Mutating a minibinder against a DUF4198 domain-containing protein from Bacillales

Target sequence: MSSIKGTKRKKATMTMIAVPTIIVARETSNLSGQVKVNGRPKPGIVVVFATENTFGVVIPAFTITDAKGNFTAKFRSFINPDQPGFRAVTVTAALPSFPGISASSVIAILRGPGSRNKVNRRKIVQRNSAKVRSVGKTKLVLRK

Starting binder, 92 residues: MDFNDFFSKEELKEIEKLFEESSNSSLSKAFLKEVKKLKKSGDKEDFKEYIESSLDAAEKYEKQNPGDPEAEFFLKFMQILSKFKDILGINE

The site lies on the target's strands and neighbouring loops. The strands present a largely nonpolar surface, including V46, V48, V57, I59, F62 and I64, along with the basic K74 and R76. The loops add R26, the polar T51, N53 and T54, and the nonpolar P60, A61, F78, P96 and L142. Every structure and binding outcome here comes from prediction, not measurement.

Mutations always refer to the binder, and target residues are marked as such. Each mutant is made from the current lead and compared with it. The first lead is the starting design, which has no reliable docked pose.

Mutant 1. D46W and A58M put larger, nonpolar side chains on helix 3, where neither original residue has an assignable contact. The mutant ranks worse. It also fails to dock convincingly, so there are no contacts to explain the drop.

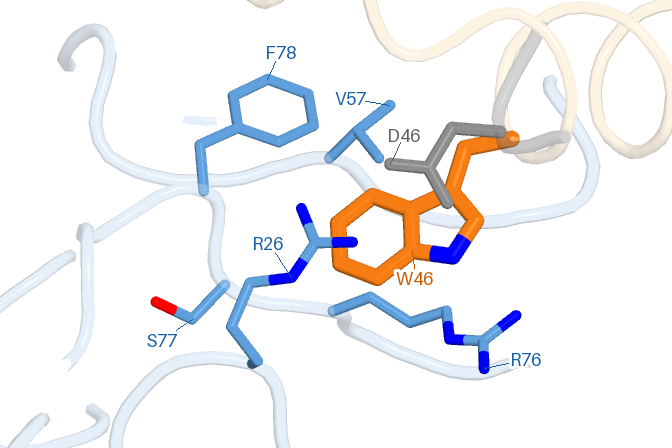
D46W near target R26, V57, R76 and F78, with the old side chain gray, the new one orange and target residues blue. In every panel, a dashed line is a polar contact in that particular model; only those that persist from model to model count as bonds in the text.

Mutant 2. S41A removes a hydroxyl from helix 2, and A57N adds an amide to helix 3; neither old residue has a defined target partner. Predicted affinity is far higher, and this becomes the current lead. A confident pose appears, with A41 resting on target F78. N57 hydrogen-bonds to the backbone of target F62 and packs against target F62 and I64. A methyl suits an aromatic face and an amide can satisfy an exposed strand edge, so either mutation, or both, may be responsible.

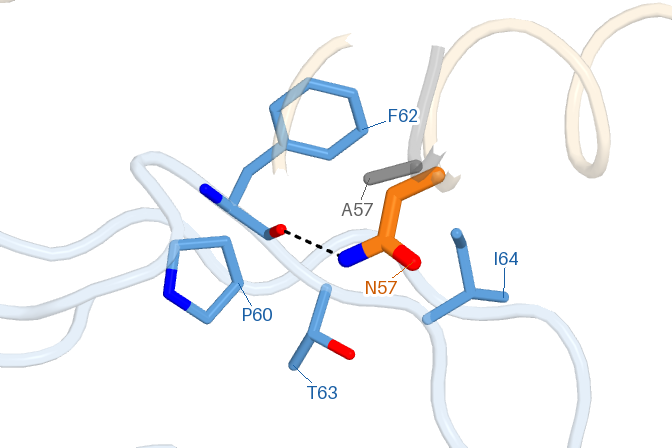
A57N beside target P60, F62, T63 and I64.

Mutant 3. N4K and G42Y alter two loop positions. N4 has no lasting contact with the target, and G42 only grazes target F78. The pair is predicted to impair binding. K4 stays uninvolved, while Y42 packs on target V57 and F78. Binder L27 gains target P96, but binder L38 loses target F78, so the tyrosine may simply displace an existing contact.

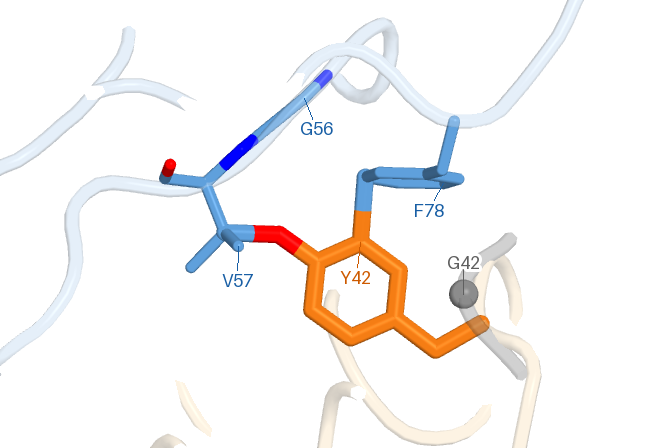
G42Y with target G56, V57 and F78, the old binder superimposed on the new pose.

Mutant 4. L27K replaces a helix 2 leucine that lies against target V48. E49W replaces a helix 3 glutamate that packs on target I59 and forms a salt bridge with target K74. This mutant ranks far worse. K27 now touches target P96, and W49 lies against target T28, I59 and K74. Losing the salt bridge and placing a charge on a nonpolar patch are both plausible costs.

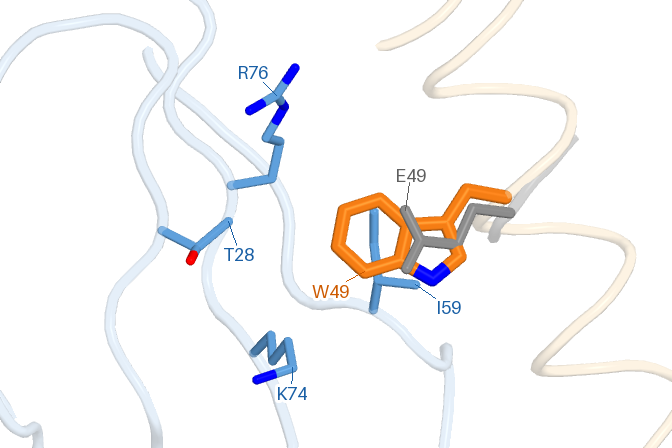
E49W among target T28, I59, K74 and R76.

Mutant 5. L27K is paired with M78Y in helix 4. The leucine contacts target V48, and the methionine contacts target F62. Predicted affinity is much lower, and the model no longer places the binder with confidence. Both mutations bring polar groups to nonpolar contacts. L27K is common to two large drops, which makes it suspect, though it is never tested alone.

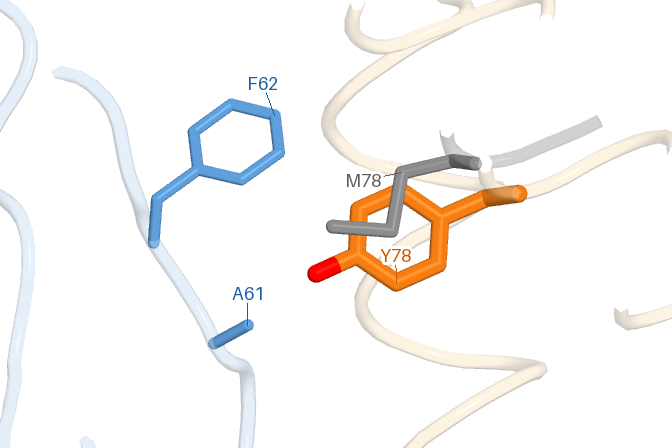
M78Y next to target A61 and F62.

Mutant 6. D43Q neutralizes a loop aspartate that pairs with target R26, and S53G removes a helix 3 side chain that brushes target I59 and P60. Together they are predicted to be harmful. Q43 still hydrogen-bonds to and packs on target R26, while G53 only skims target P60. A neutral amide is probably a weaker partner for arginine, and glycine may also loosen the helix.

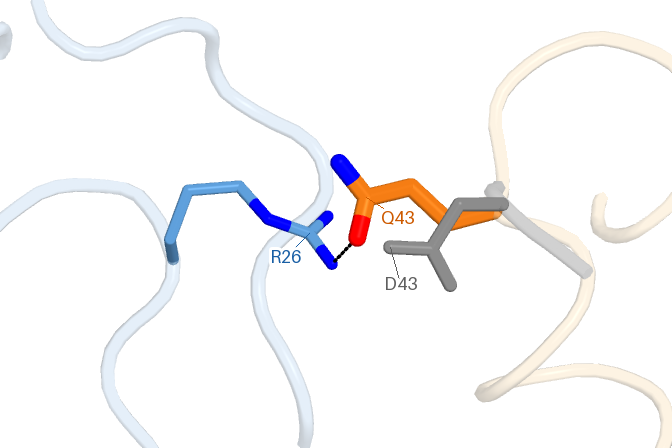
D43Q facing target R26.

Mutant 7. K37L and Y50T change one residue each in helices 2 and 3. K37 hydrogen-bonds to the backbone of target T51 and N53 and to the T51 side chain, and packs on target T54. Y50 covers target V57, I59, P60 and A61. The mutant ranks much worse. No dependable pose remains. Leucine cannot donate the lysine's hydrogen bonds and threonine cannot span the tyrosine's patch, so either loss could account for this.

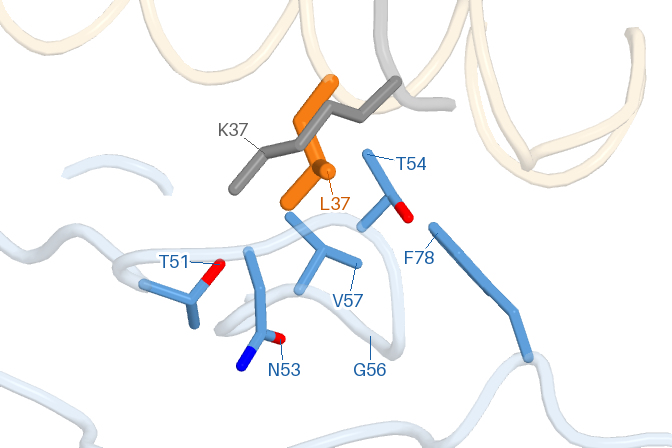
K37L with target T51, N53, T54 and F78.

Mutant 8. A41E adds a charge to the residue resting on target F78. E49L takes one from the residue that contacts target I59 and pairs with target K74. Binding is predicted to be severely impaired, and the docking becomes uncertain. A carboxylate is likely a poor match for the phenyl ring, and leucine cannot keep the salt bridge.

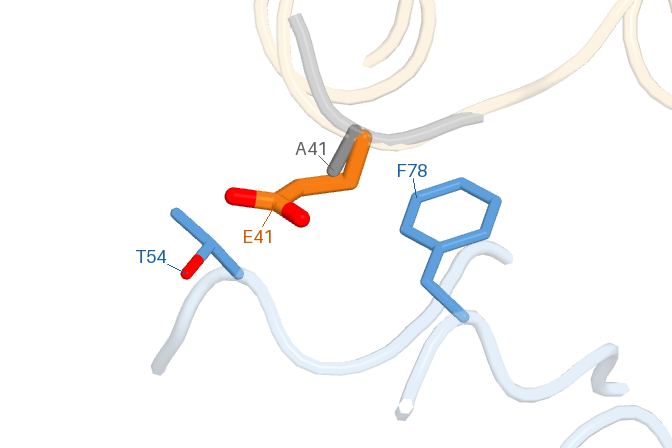
A41E near target T54 and F78.

Mutant 9. S53W and Y61W put two tryptophans on helix 3. S53 makes only glancing contact with target I59 and P60, whereas Y61 packs on target V46 and I64. The result ranks far worse. W53 lies against target I59, P60 and K74, and W61 keeps the tyrosine's partners, but binder F74 loses target V46. The large rings may prevent helix 4 from seating closely.

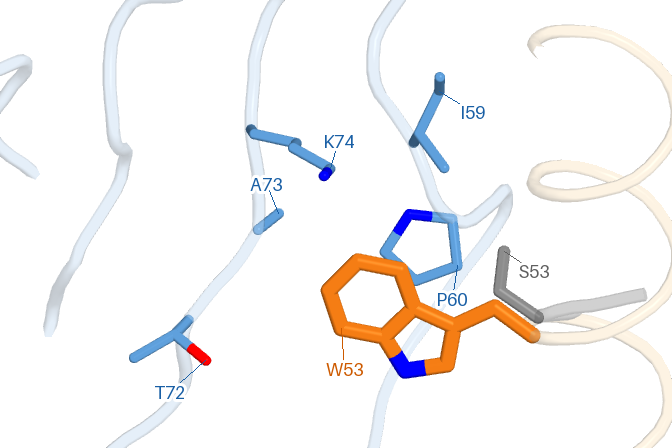
S53W beside target I59, P60 and K74.

Mutant 10. K37E reverses the charge that meets the target loop at T51, N53 and T54. G42K adds a long, basic side chain where glycine grazes target F78. Predicted affinity is far lower, with no trustworthy pose. Backbone carbonyls need a hydrogen-bond donor, which glutamate cannot supply; K42 may add a cost of its own.

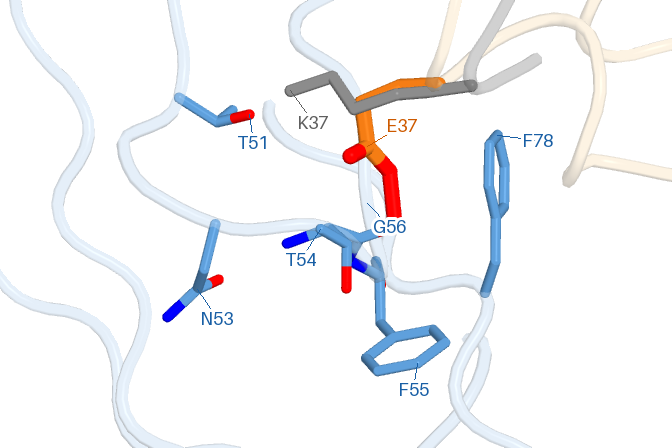
K37E at target T51, N53, T54 and F55.

Mutant 11. L27D and A41V both fall in helix 2, at the contacts with target V48 and target F78, respectively. This combination is predicted to be very harmful. The binder loses its defined placement. Aspartate, like lysine earlier, probably suits the nonpolar surroundings of position 27 poorly, and branched valine may crowd a spot that fits alanine.

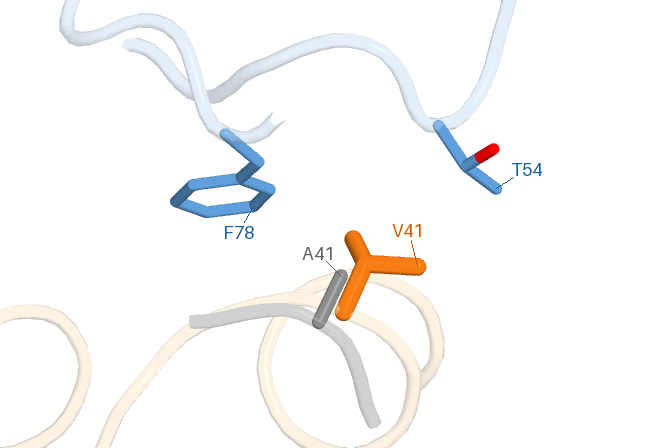
A41V next to target T54 and F78.

Mutant 12. S53R and N57Q lengthen two helix 3 side chains. S53 brushes target I59 and P60, and N57 bonds to the backbone of target F62 while touching F62 and I64. The ranking is essentially unchanged, and the current lead stays. R53 packs on target I59 and P60. Q57 gives up the backbone bond for one to target T63 and contacts target P60, F62, T63 and I64. Binder D46 also reaches target F78. Both substitutions may be tolerated, or a gain may cancel a loss.

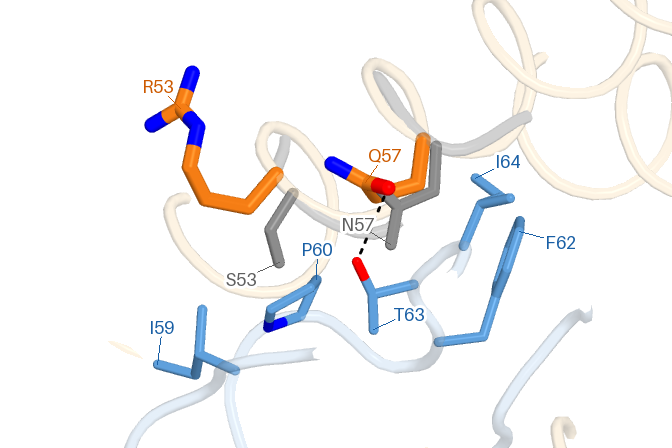
N57Q and S53R along target I59, P60, F62, T63 and I64, the old binder superimposed on the new pose.

Mutant 13. F31L shrinks a helix 2 residue that packs on target V48, A61 and F62. S54Y enlarges a helix 3 residue that hydrogen-bonds to the backbone of target A61. The mutations are predicted to impair binding greatly, and no convincing complex forms. Leucine may underfill the nonpolar patch, while tyrosine probably cannot fit where serine approaches the backbone so closely.

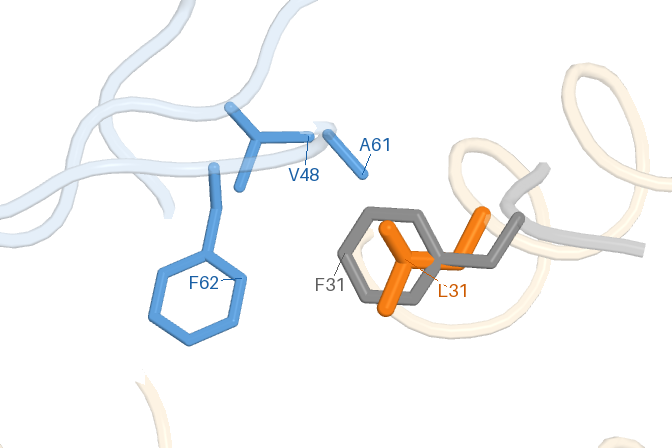
F31L against target V48, A61 and F62.

Mutant 14. K37Y and S53F introduce two aromatic rings. K37 bonds to target T51 and N53, and S53 lightly touches target I59 and P60. The mutant ranks far worse and lacks a reliable pose. Tyrosine is unlikely to reproduce the lysine's hydrogen-bond network. Both aromatics tried at position 53 accompany large drops, unlike arginine, so rigid bulk may matter more there than length.

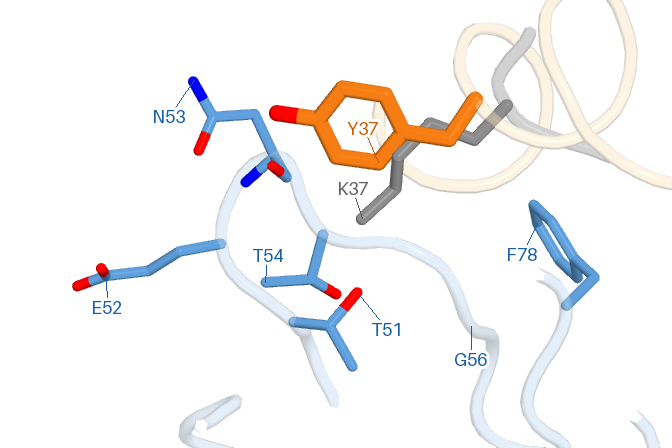
K37Y near target T51, E52, N53 and T54.

Mutant 15. L27I changes the branching of the residue on target V48. E49D shortens the acid that contacts target I59 and K74. Predicted affinity is higher, and the current lead now carries both mutations. I27 packs on target P96 instead, while D49 keeps both the packing and the salt bridge. Each retains its chemical character, so the gain probably reflects a better geometric fit at one or both positions.

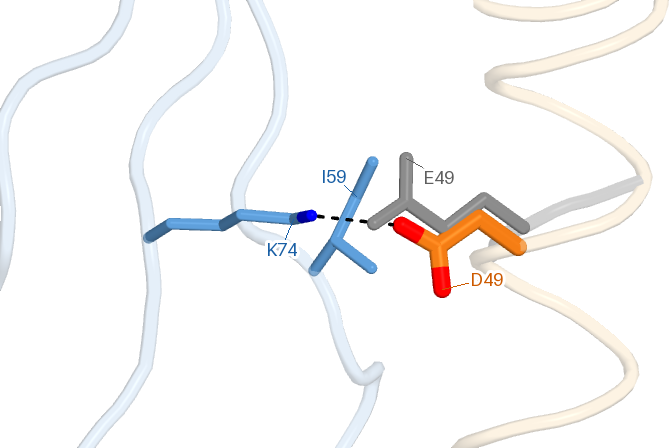
E49D with target I59 and K74.

Mutant 16. Y61L swaps a ring for an aliphatic side chain against target V46 and I64. M78F replaces a methionine that, in the current lead, only skims target F62. The pair is predicted to improve binding and is carried forward. L61 keeps both partners, binder F78 packs on target A61 and F62, and binder I27 adds target L142. Binder K37 loses a backbone bond to target G56, and binder N57 loses target I64. Closer nonpolar packing plausibly outweighs these losses. The contrast with M78Y could reflect its hydroxyl, but that mutant also carried L27K.

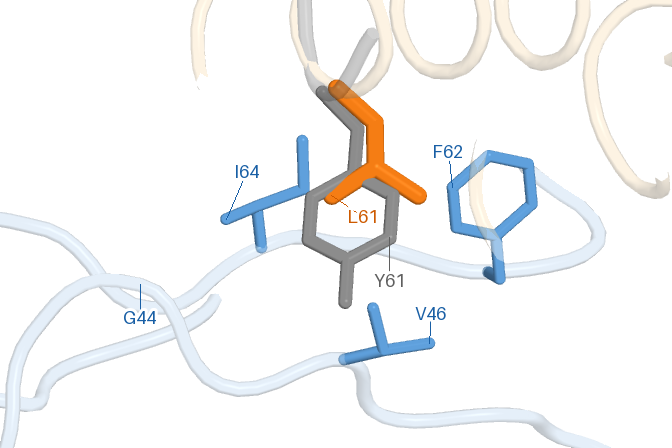
Y61L near target V46, F62 and I64.

Mutant 17. G42I fills out a loop position that now has no persistent target contact. D49E restores the longer acid at target I59 and K74. This mutant ranks worse. I42 packs on target F78, E49 keeps its contacts and adds a salt bridge to target R76, and binder S53 settles on target P60. However, binder I27, E34 and D46 lose packing on target L142, V57 and R76, respectively. The local gains seem to cost fit elsewhere. All three mutants replacing G42 rank lower, so the loop may need glycine's flexibility.

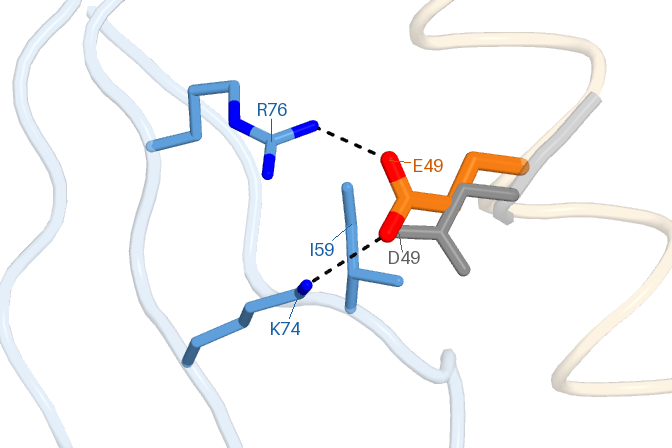
D49E beside target I59, K74 and R76.

Mutant 18. I27W enlarges the residue on target P96 and L142. K37V shortens the one that bonds to target T51 and N53 and touches T54. Predicted affinity is lower. W27 contacts target V48 and P96, and V37 packs on target T54 and F78 without the lysine's hydrogen bonds. Binder E34 picks up a bond to target T51, but binder F31 loses target F62. The pose survives without K37, although its lost bonds and the bulk of W27 may both be costly.

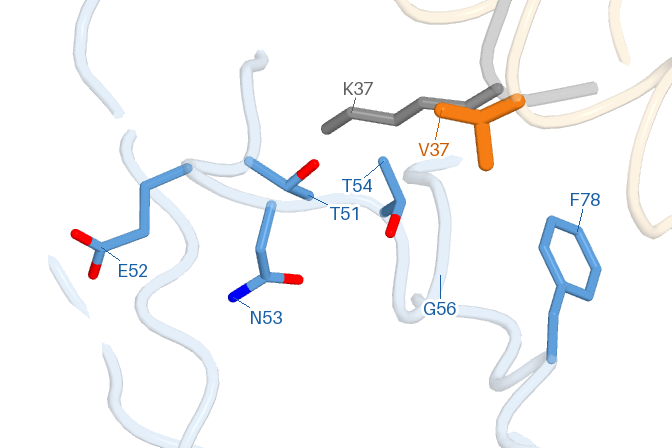
K37V with target T51, N53, T54 and F78.

Mutant 19. E34Y replaces a helix 2 glutamate lying on target A50 and V57, and K60I replaces a helix 3 lysine that grazes target I64. The two are predicted to be harmful. Y34 packs on target A50 and T51 and bonds to the T51 backbone and side chain, while I60 packs on target I64. Binder A41, D46 and D49 gain contacts with target T54, F78 and R76, respectively. Yet binder K37 loses its bonds to the target T51 side chain and N53 backbone, and binder F31 loses target F62. The tyrosine probably competes with K37 for the same loop.

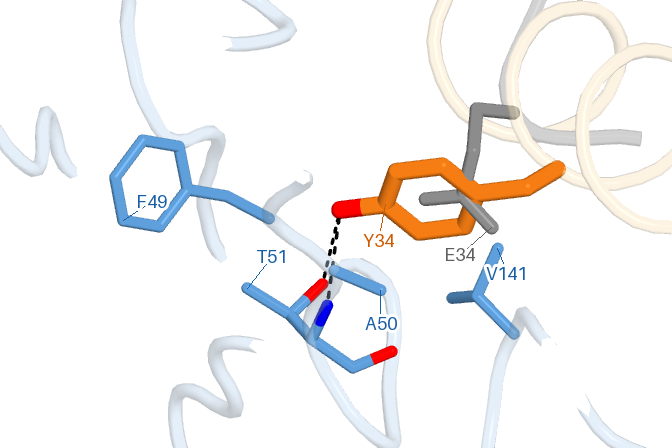
E34Y with target F49, A50, T51 and V141, the old binder superimposed on the new pose.

The best design overall is mutant 16, which carries L27I, S41A, E49D, A57N, Y61L and M78F. It ranks far better than the starting design and has a confidently predicted interface.

Final binder: MDFNDFFSKEELKEIEKLFEESSNSSISKAFLKEVKKLKKAGDKEDFKDYIESSLDNAEKLEKQNPGDPEAEFFLKFFQILSKFKDILGINE

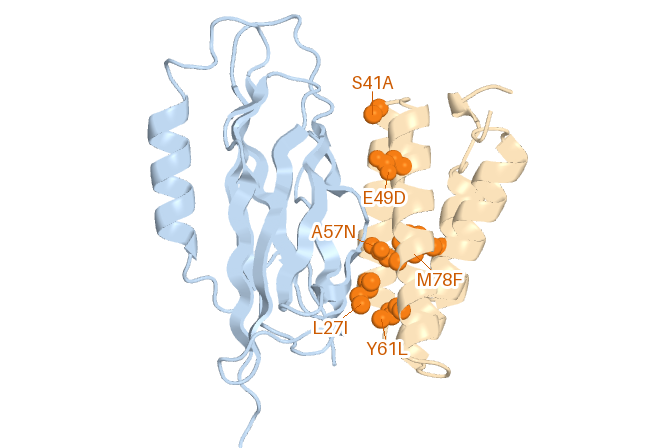
The final complex, with the target pale blue, the binder pale orange and side chains that differ from the start as orange spheres.

The predictions favor a binder that covers this target's nonpolar surface with closely fitting hydrophobic side chains. Binder F31, A58, L61, F74 and F78 together cover target V46, V48, A61, F62 and I64, and binder Y50 spans target V57, I59 and A61. Binder L38 and the small A41 meet target F78, while an aliphatic residue at binder position 27 suits target P96 and L142.

Around that core, the models favor specific polar partners. Binder K37 donates hydrogen bonds to the target loop at T51 and N53, with E34 packing nearby on target A50 and V57. Binder S54 and N57 bond to the backbone of target A61 and F62, and glutamine appears tolerable at position 57. Binder D43, D46 and D49 pair with target R26, R76 and K74, respectively.

The predictions disfavor charge at binder positions 27 and 41, replacing K37 or G42, removing the acid at 43 or 49, and aromatic bulk at 53 or 54. Because every mutant carries two mutations, these single-position preferences remain inferences. Added contacts often come with lower predicted affinity when established ones are displaced, so the models favor changes that refine the fit while keeping the existing anchors.